Target sequence, E3 ubiquitin-protein ligase Topors from owls (Strigidae), possibly a single domain: MATEPGNRCPICLDSWDDAAYVMPCVHRFCYRCILRWAETKPECPLCKRRVQSIVHSVRADDDFEEVVIGPSGLAPASAEKHVGGRPDMKTQSGSL

Starting antibody Fv: VH: EVQLVESGGGLVQPGGSLRLSCAASGFTINVRFIHWVRQAPGKGLEWVASIYAKYGTTYYADSVKGRFTISADTSKNTAYLQMNSLRAEDTAVYYCARSRVSSDSRFAFDYWGQGTLVTVSS VL: DIQMTQSPSSLSASVGDRVTITCRASQSIGNNLAWYQQKPGKAPKLLIYSASSLQSGVPSRFSGSRSGTDFTLTISSLQPEDFATYYCQQGNNYPDLTYTFGQGTKVEIK

Predicted starting complex, target first:
């Protein structure tokens, strides 16, 4: 993160649209870009560390969504919603 | 309200070990980075270690690699710093802090504990 | 590693004075800079994040700015409660997550 942050998505090279953050490395991308990337290669495009999850739809520090990425990266392992500084009870699997 | 409370500091001889705890309330540490930052007497702030508790992913300052281990127990909402092979230069007040998960503030530490003193002396 | 050079190391000022503290990063860090206030015997308190964003609950007399790799904390009118040591701090995650603090600036009242 030594470059000028917040300028462009490293994948599509366009201005940010629906910013998303890879966990745990906290690198920033467009949500669609990193989700598509992680489906085929679950490694961060910038640091090459495994993508464990993607935080997106951030409305506040305590109001965001997280998609857990499986080891193969072909499909998300689960989705979680975080509201009010405490996680909500997980939604039922397949209830997205 | 968000609180972080450190405990476990004390007097220890060089070469000894000590384990610090950072008990969090008002938020879950599961999806947060928790950090340890230390301050030697009369000196500035020095980052020590960080953990992303959900996945157990850790990062360390070079000055403590191989000697210190950060860990978390999300069921107790508590982070720990295991300090081994302690040296006189490890004498400091040890703070725990958190950063935000995402947004433009993700590198800033928005809440800090009040610190616990570790003294390494013969 | 990125070095943060903070200046001055100390200053004396009177209530009502405008106070300026600077940090210089050894390379580009964008806006990834925070400012903290620390009073004796207390934990640091976040004042400014992202170079210029005021943390909730912090008085508006505090402001931050950036010019390239130079960052400035300004107190527009010093108050008695502003005696403290001030630290800048950068975070970097390329490649690994690391954090570096400036050496601190002690603000003393005349």
């Amino acid at each position: 993160m030594a470059t000028e942050p917040g300028n462009r998505c490293p994948i599509c090279l366009d201005s940010w649209d629906d910013a998303a953050y890879v966990m745990p490395c906290v690198h920033r991308f467009c949500y669609r870009c990193i989700l598509r990337w992680a489906e085929t290669k679950p490694e961060c495009p910038l640091c090459k560390r495994r993508v464990q999850s993607i935080v997106h739809s951030v409305r506040a520090d305590d109001d965001f969504e997280e998609v857990v990425i499986g080891p193969s990266g072909l499909a998300p392992a689960s989705a979680e919603k975080h509201v009010g500084g405490r996680p909500d009870m997980k939604t039922q699997s397949g209830s997205l | 309200e968000v609180q972080l409370v450190e405990s476990g500091g004390g007097l220890v001889q060089p070469g000894g070990s000590l384990r610090l705890s950072c008990a969090a309330s008002g938020f879950t540490i599961n999806v947060r980075f928790i950090h340890w930052v230390r301050q030697a007497p009369g000196k500035g702030l020095e980052w020590v270690a960080s953990i992303y508790a959900k996945y157990g992913t850790t990062y360390y300052a070079d000055s403590v690699k191989g000697r210190f281990t950060i860990s978390a127990d999300t069921s107790k909402n508590t982070a720990y710093l295991q300090m081994n092979s302690l040296r006189a230069e490890d004498t400091a007040v040890y703070y725990c802090a958190r950063s935000r998960v995402s947004s433009d503030s993700r590198f800033a530490f928005d809440y800090w504990g009040q610190g616990t003193l570790v003294t390494v002396s013969s | 590693d990125i070095q943060m050079t903070q200046s001055p190391s100390s200053l004396s000022a009177s209530v009502g004075d405008r106070v300026t503290i600077t940090c210089r990063a050894s390379q580009s860090i964008g806006n990834n800079l925070a400012w903290y206030q620390q009073k004796p015997g207390k934990a640091p308190k976040l004042l400014i994040y992202s170079a210029s964003s005021l943390q909730s609950g912090v008085p508006s007399r505090f402001s931050g700015s950036r010019s390239g790799t130079d960052f400035t904390l300004t107190i527009s009118s010093l108050q008695p409660e502003d005696f403290a040591t001030y630290y800048c701090q950068q975070g970097n995650n390329y490649p690994d997550l690391t954090y570096t603090f400036g050496q601190g600036t002690k603000v003393e009242i005349k």

The site combined a nonpolar patch on the target (Y21, M23, P24, V26) with acidic residues (D61, E66, E80) and basic ones (R28, R49). The heavy chain covered the patch and met the acids, while light CDR-L3 reached target C25, H27 and R49.

Antibody residues are marked heavy or light, and numbering is sequential along each chain. All structures and effects here came from a prediction model rather than measurement, so real binding may differ.

## Mutant 1: light 94

Light Y94->Q left predicted binding about the same as in the starting design. The tyrosine had only grazed target M1, A2, H27 and L46, and glutamine just brushed H27, suggesting that the ring contributed little. The edit was not kept.

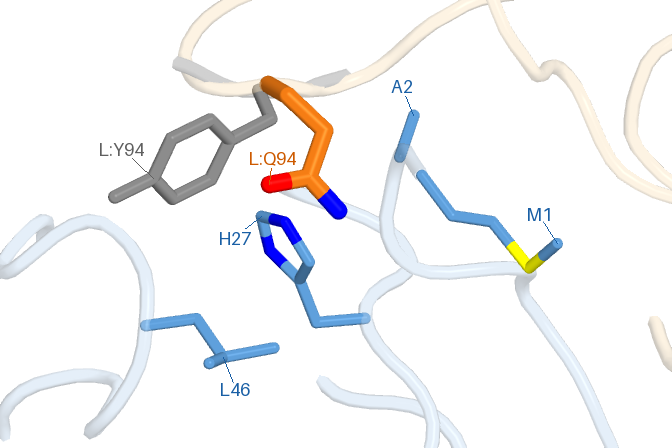
Light Y94->Q, with the old side chain in gray, the new one in orange, and target M1, A2, H27 and L46 in blue. Each close-up shows one of several predicted models, with close polar atoms joined by dashes; some don't hold up in repeat predictions, and the text doesn't count them.

## Mutant 2: heavy 27 and 55

Heavy F27->S / heavy Y55->P was predicted to impair binding. Heavy F27 had no stable target contact, whereas heavy Y55 had rested against target Q52 and S53 and hydrogen-bonded to S53. The mutant could not be placed reliably. Proline may have removed that packing or distorted CDR-H2, though the serine could also have contributed.

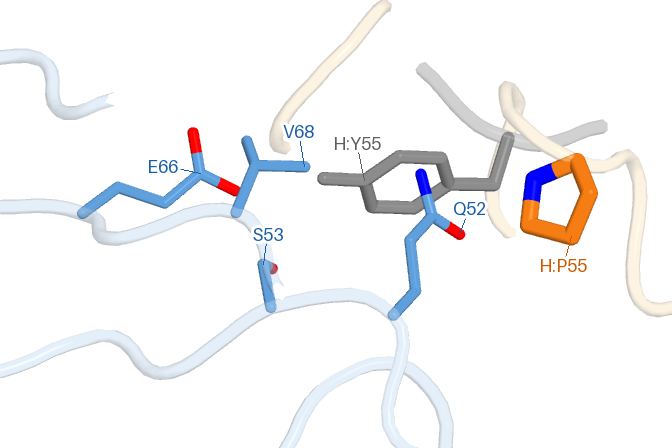
Heavy Y55->P beside target Q52, S53, E66 and V68.

## Mutant 3: heavy 55 and 100

Heavy Y55->E / heavy R100->H was strongly disfavored by the calculation, and no dependable binding geometry emerged. Heavy R100 had only skimmed target D61, so the likelier cause was trading the heavy 55 ring for a carboxylate near acidic target E66.

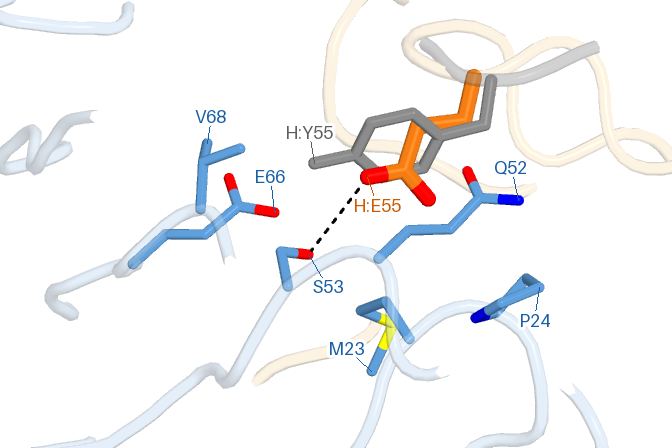
Heavy Y55->E with target M23, P24, Q52, S53 and E66.

## Mutant 4: heavy 57 and 101

For heavy T57->F / heavy V101->I, the predicted effect was negative. Phenylalanine kept the contact with target P24 and added Q52, while heavy 101 moved from target F64 to M23. Heavy R100 gained a salt bridge to target D61, but heavy Y52 lost its packing against P24 and heavy Y55 its hydrogen bond to S53. The extra bulk seemed to shift the fit unfavorably.

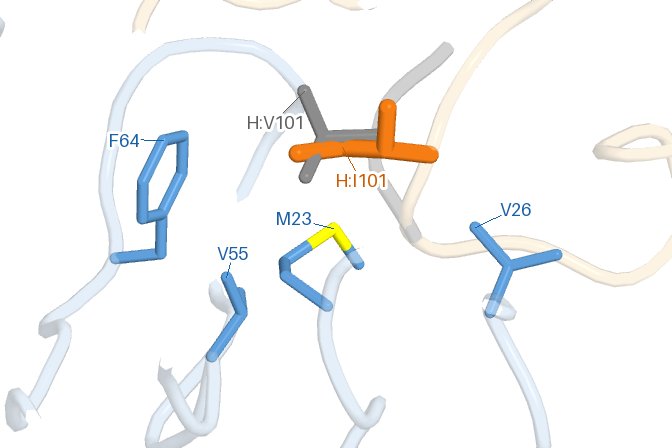
Heavy V101->I among target M23, V26, V55 and F64.

## Mutant 5: heavy 27 and light 95

Heavy F27->W / light P95->L made no clear difference to the prediction. Tryptophan just reached target G85, and leucine exchanged proline's glancing contacts with target H27 and C47 for an equally faint one with R49. Both positions appeared peripheral.

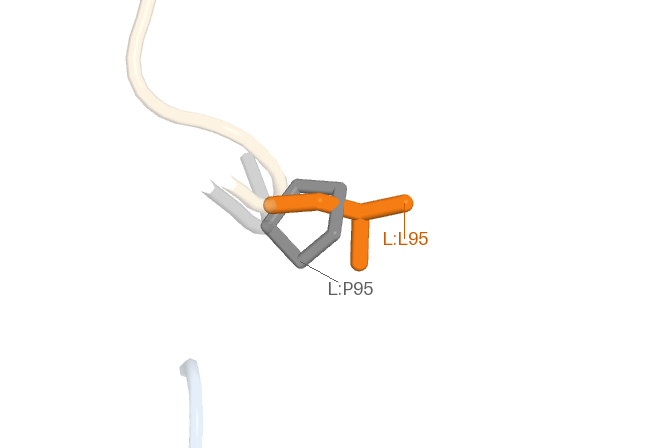
Light P95->L, with no target residue near enough to draw.

## Mutant 6: light 94

Light Y94->E was neutral in the calculation. Glutamate replaced the ring's loose contacts with a hydrogen bond to target H27, which may only have repaid the cost of displacing water. The starting Fv remained the best design so far.

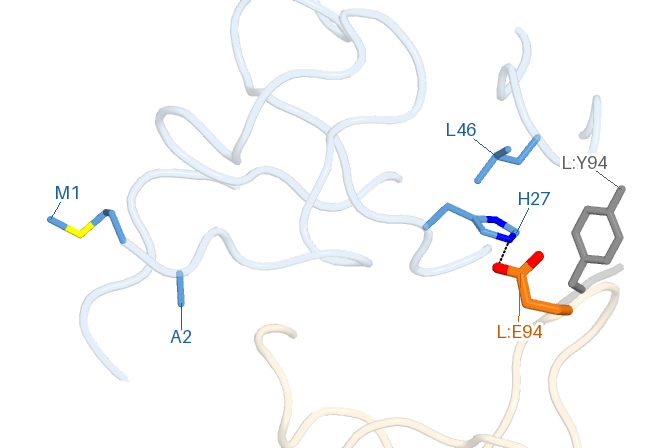
Light Y94->E near target M1, A2, H27 and L46.

## Mutant 7: heavy 55

Heavy Y55->F was predicted to improve binding and was carried forward. Removing the hydroxyl cost the hydrogen bond to target S53, but the ring still lay against Q52 and S53, and heavy F33 gained packing against target M23. This isolated edit suggested that the ring was the useful part, and that it settled better without a polar group to satisfy.

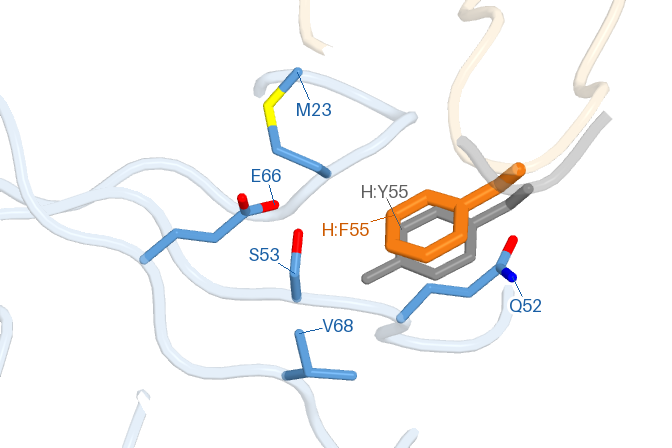
Heavy Y55->F with target M23, Q52, S53 and E66.

## Mutant 8: heavy 32 and 110

The calculation favored heavy R32->Y / heavy D110->L over mutant 7, and both edits were kept. Arginine's salt bridge to target D61 gave way to a tyrosine that hydrogen-bonded to the D61 backbone and packed against target F64 and G85. Leucine removed a negative charge that had sat close to that same aspartate. Better packing, relief of repulsion, or both could explain the gain.

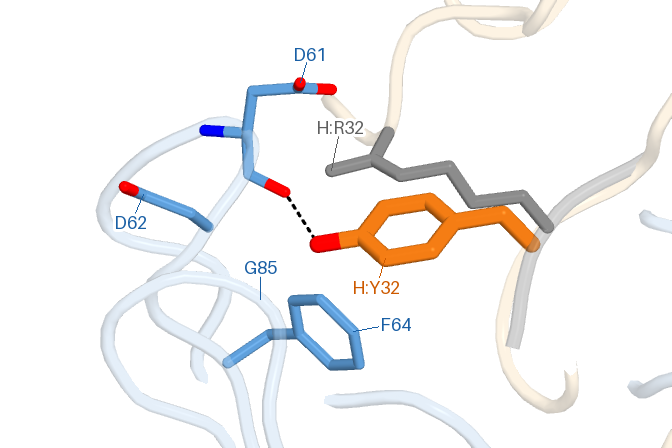
Heavy R32->Y beside target D61, D62, F64 and G85.

## Mutant 9: light 29 and 32

Light I29->V / light N32->S came out level with mutant 8 and was not retained. Neither CDR-L1 position engaged the target steadily, before or after. Heavy V101 lost its contact with target V58 at no evident cost.

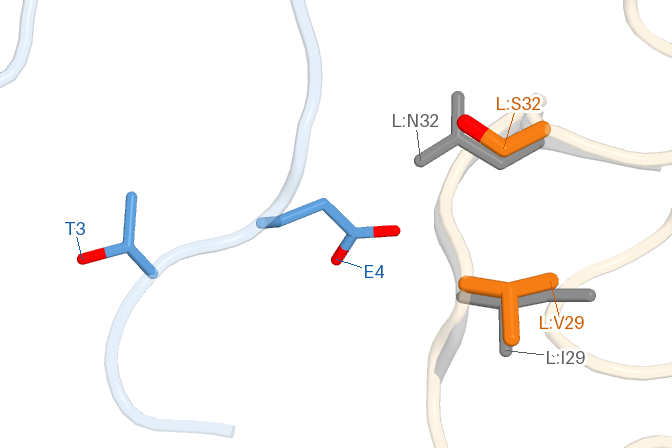
Light I29->V / light N32->S with target T3 and E4.

## Mutant 10: heavy 32 and light 94

Heavy Y32->W / light Y94->F had a negative predicted effect. Tryptophan lay against target D62, F64 and G85 but lacked the hydrogen bond to the D61 backbone. The light 94 ring shifted from target A2 to L46. Since light 94 had tolerated more drastic edits, the change at heavy 32 was the likelier cause.

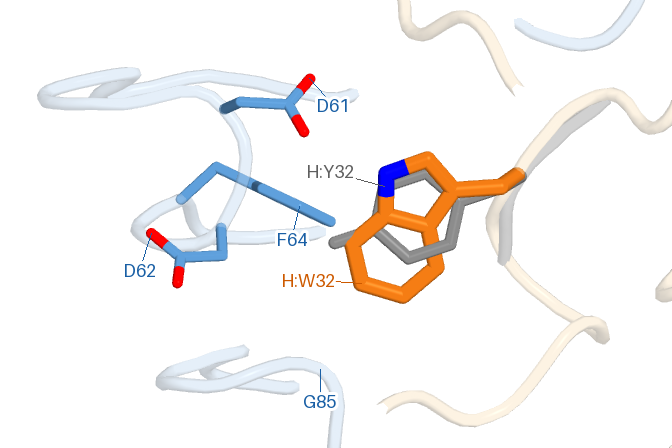
Heavy Y32->W near target D61, D62, F64 and G85.

## Mutant 11: heavy 33 and 104

Heavy F33->M / heavy D104->S was predicted to impair binding severely. Phenylalanine had spanned target M23, P24 and V26, whereas methionine reached only M23. Serine gave up the salt bridge to target R28 and merely grazed Y21. Nonpolar coverage and a charge pair went together, so their shares of the loss could not be separated.

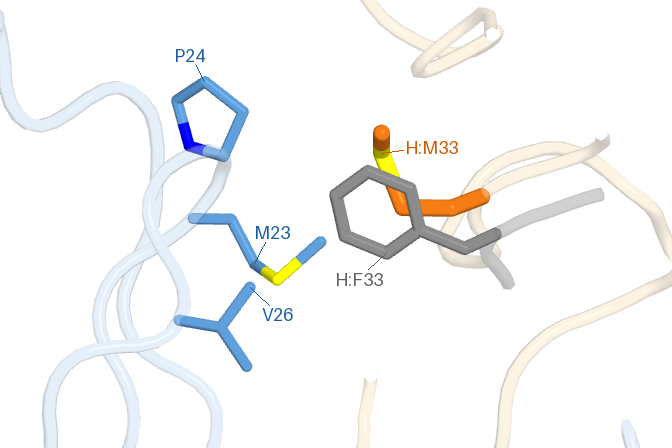
Heavy F33->M with target M23, P24 and V26.

## Mutant 12: heavy 103 and 106

The predicted effect of heavy S103->Y / heavy R106->M was positive, making this the best design so far. Heavy 103 kept its main-chain hydrogen bond to target Y21 and added one to R28, while the new ring lay against target D18 and A19 and hydrogen-bonded to the A19 backbone. Methionine retained arginine's packing with target Y21 and V26 and added M23, plausibly suiting that nonpolar patch better than a charged side chain. Neither edit was tested alone.

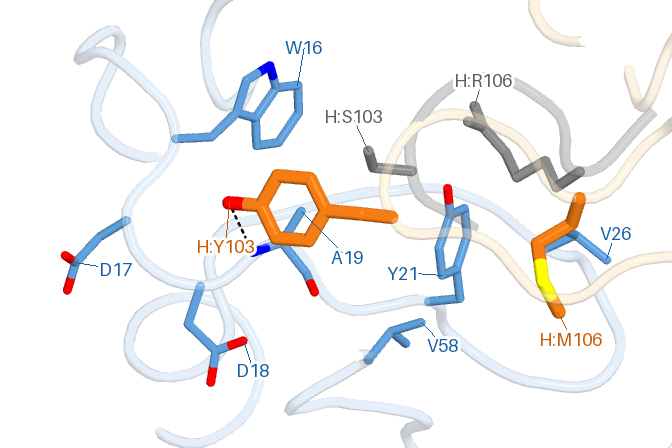
Heavy S103->Y / heavy R106->M among target D18, A19, Y21 and V26.

## Mutant 13: heavy 30 and 52

With heavy N30->S / heavy Y52->L, predicted binding was essentially unchanged, so mutant 12 stood. Heavy 30 stayed out of steady contact. Leucine covered target M23 and P24 as tyrosine had, suggesting that the lost hydrogen bond to E66 was dispensable.

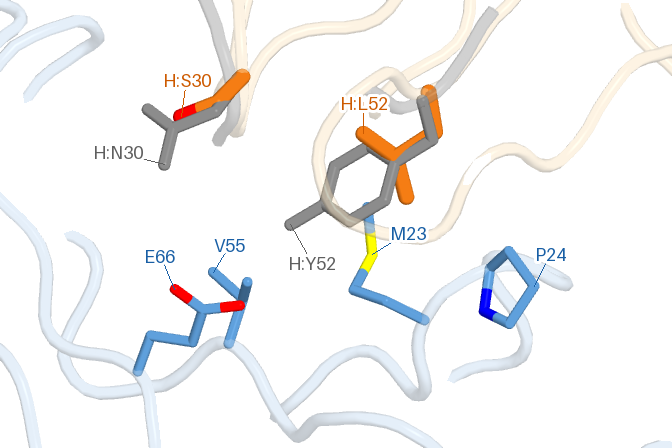
Heavy N30->S / heavy Y52->L with target M23, P24, V55 and E66.

## Mutant 14: heavy 104 and light 94

Heavy D104->L / light Y94->W was neither favored nor disfavored, and was set aside. By this stage heavy 104 held target R28 through a main-chain hydrogen bond rather than a salt bridge, and leucine preserved that bond. Tryptophan stayed against target L46 and exchanged H27 for C47, apparently an even trade.

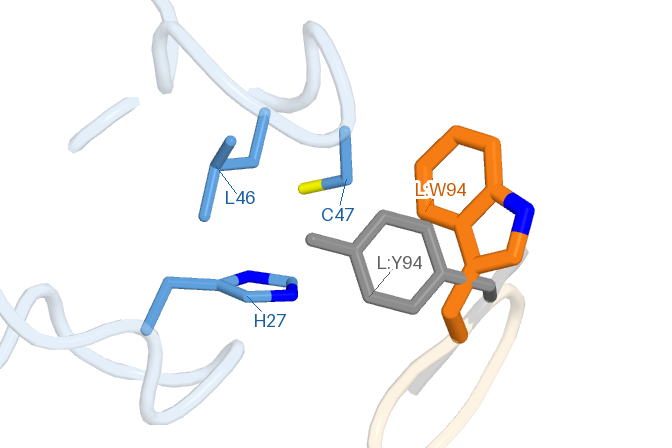
Light Y94->W beside target H27, L46 and C47.

## Mutant 15: heavy 55 and 98

Heavy F55->Q / heavy R98->Y had a large negative predicted effect. It removed both the ring lying against target Q52 and S53 and the arginine paired with target D61. Either loss could have mattered, and the modelled complex was too uncertain to show what replaced them.

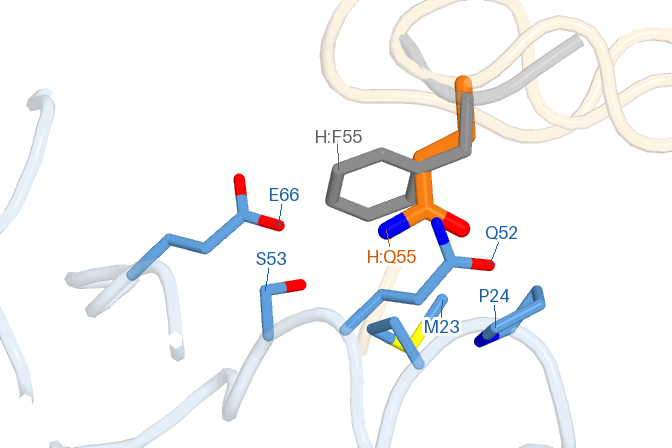
Heavy F55->Q laid onto the earlier design's pose, with target M23, P24, Q52, S53 and E66.

## Mutant 16: heavy 32 and 59

Heavy Y32->A / heavy Y59->R was heavily disfavored by the calculation and gave no trustworthy pose. Alanine could hardly reproduce tyrosine's hydrogen bond to target D61 or its packing against F64. Heavy Y59 had only brushed target P24 and C25, though a charge there might also have hurt.

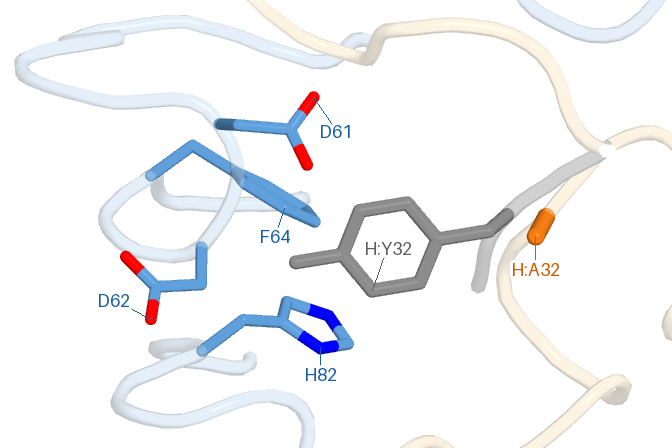
Heavy Y32->A near target D61, D62, F64 and H82.

## Mutant 17: heavy 32 and 103

Heavy Y32->L / heavy Y103->W was predicted to impair binding greatly. Leucine lost the hydrogen bond to target D61 and scarcely reached F64. Tryptophan kept the main-chain bond to target Y21 but lost D18, A19 and R28. Hydrophobic character alone did not seem to make up for the altered shapes and missing hydrogen bonds.

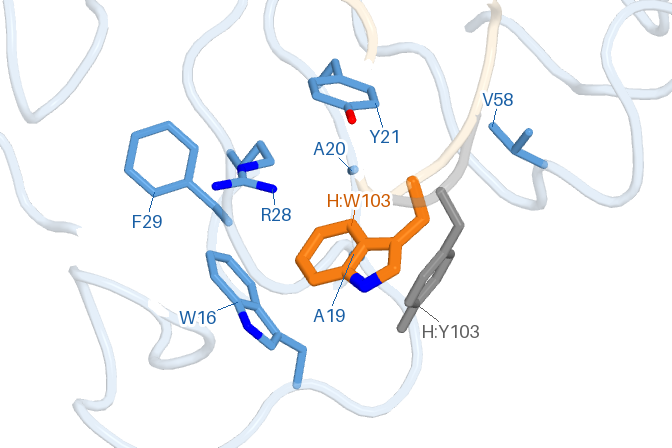
Heavy Y103->W among target W16, A19, Y21 and R28.

## Mutant 18: heavy 103 and light 96

Heavy Y103->Q / light D96->N had no appreciable predicted effect and was not adopted. Glutamine lost the ring's contacts with target D18 and A19 but kept the main-chain bonds to Y21 and R28, which suggested that these mattered more. Asparagine replaced the salt bridge to target R49 with a hydrogen bond.

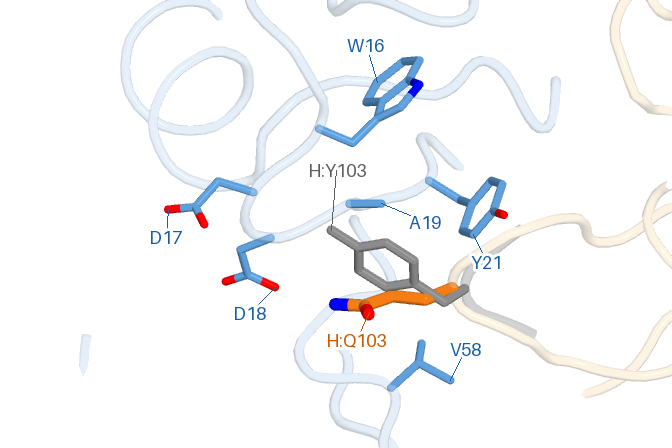
Heavy Y103->Q with target W16, D18, A19 and Y21.

## The resulting design

Mutant 12 was the best overall, and the calculation favored it strongly over the start. It carried heavy R32->Y / Y55->F / S103->Y / R106->M / D110->L, with the light chain unchanged.

Final sequence: VH: EVQLVESGGGLVQPGGSLRLSCAASGFTINVYFIHWVRQAPGKGLEWVASIYAKFGTTYYADSVKGRFTISADTSKNTAYLQMNSLRAEDTAVYYCARSRVSYDSMFAFLYWGQGTLVTVSS VL: DIQMTQSPSSLSASVGDRVTITCRASQSIGNNLAWYQQKPGKAPKLLIYSASSLQSGVPSRFSGSRSGTDFTLTISSLQPEDFATYYCQQGNNYPDLTYTFGQGTKVEIK

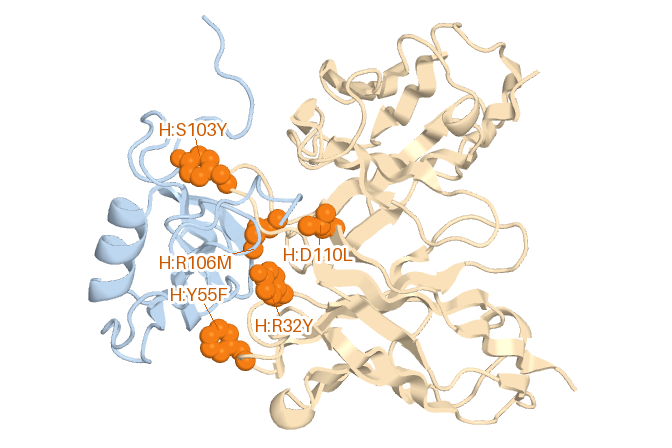
The whole final complex, with the target in pale blue, the antibody in pale orange, and side chains that differ from the start as orange spheres.

The predictions favored nonpolar cover over target Y21, M23, P24 and V26, supplied by heavy F33, M106 and Y52, with leucine also accepted at heavy 52. They preferred phenylalanine at heavy 55, against target Q52 and S53, the only gain traced to a single edit. Around target D61 and F64, the favored combination was a tyrosine that both packed and hydrogen-bonded at heavy 32, a positive arginine at heavy 98 and an uncharged leucine at heavy 110. Heavy 102 to 105 held target Y21 and R28 through the main chain, and side chains at heavy 103 and 104 could vary where those bonds survived.

Edits at light 29, 32, 94, 95 and 96 offered no predicted gain. Judging from paired edits, the changes to avoid were proline or nonaromatic polar residues at heavy 55, alanine, leucine or tryptophan at heavy 32, added bulk at heavy 57 and 101 together, and loss of the heavy F33 ring or the heavy R98 charge.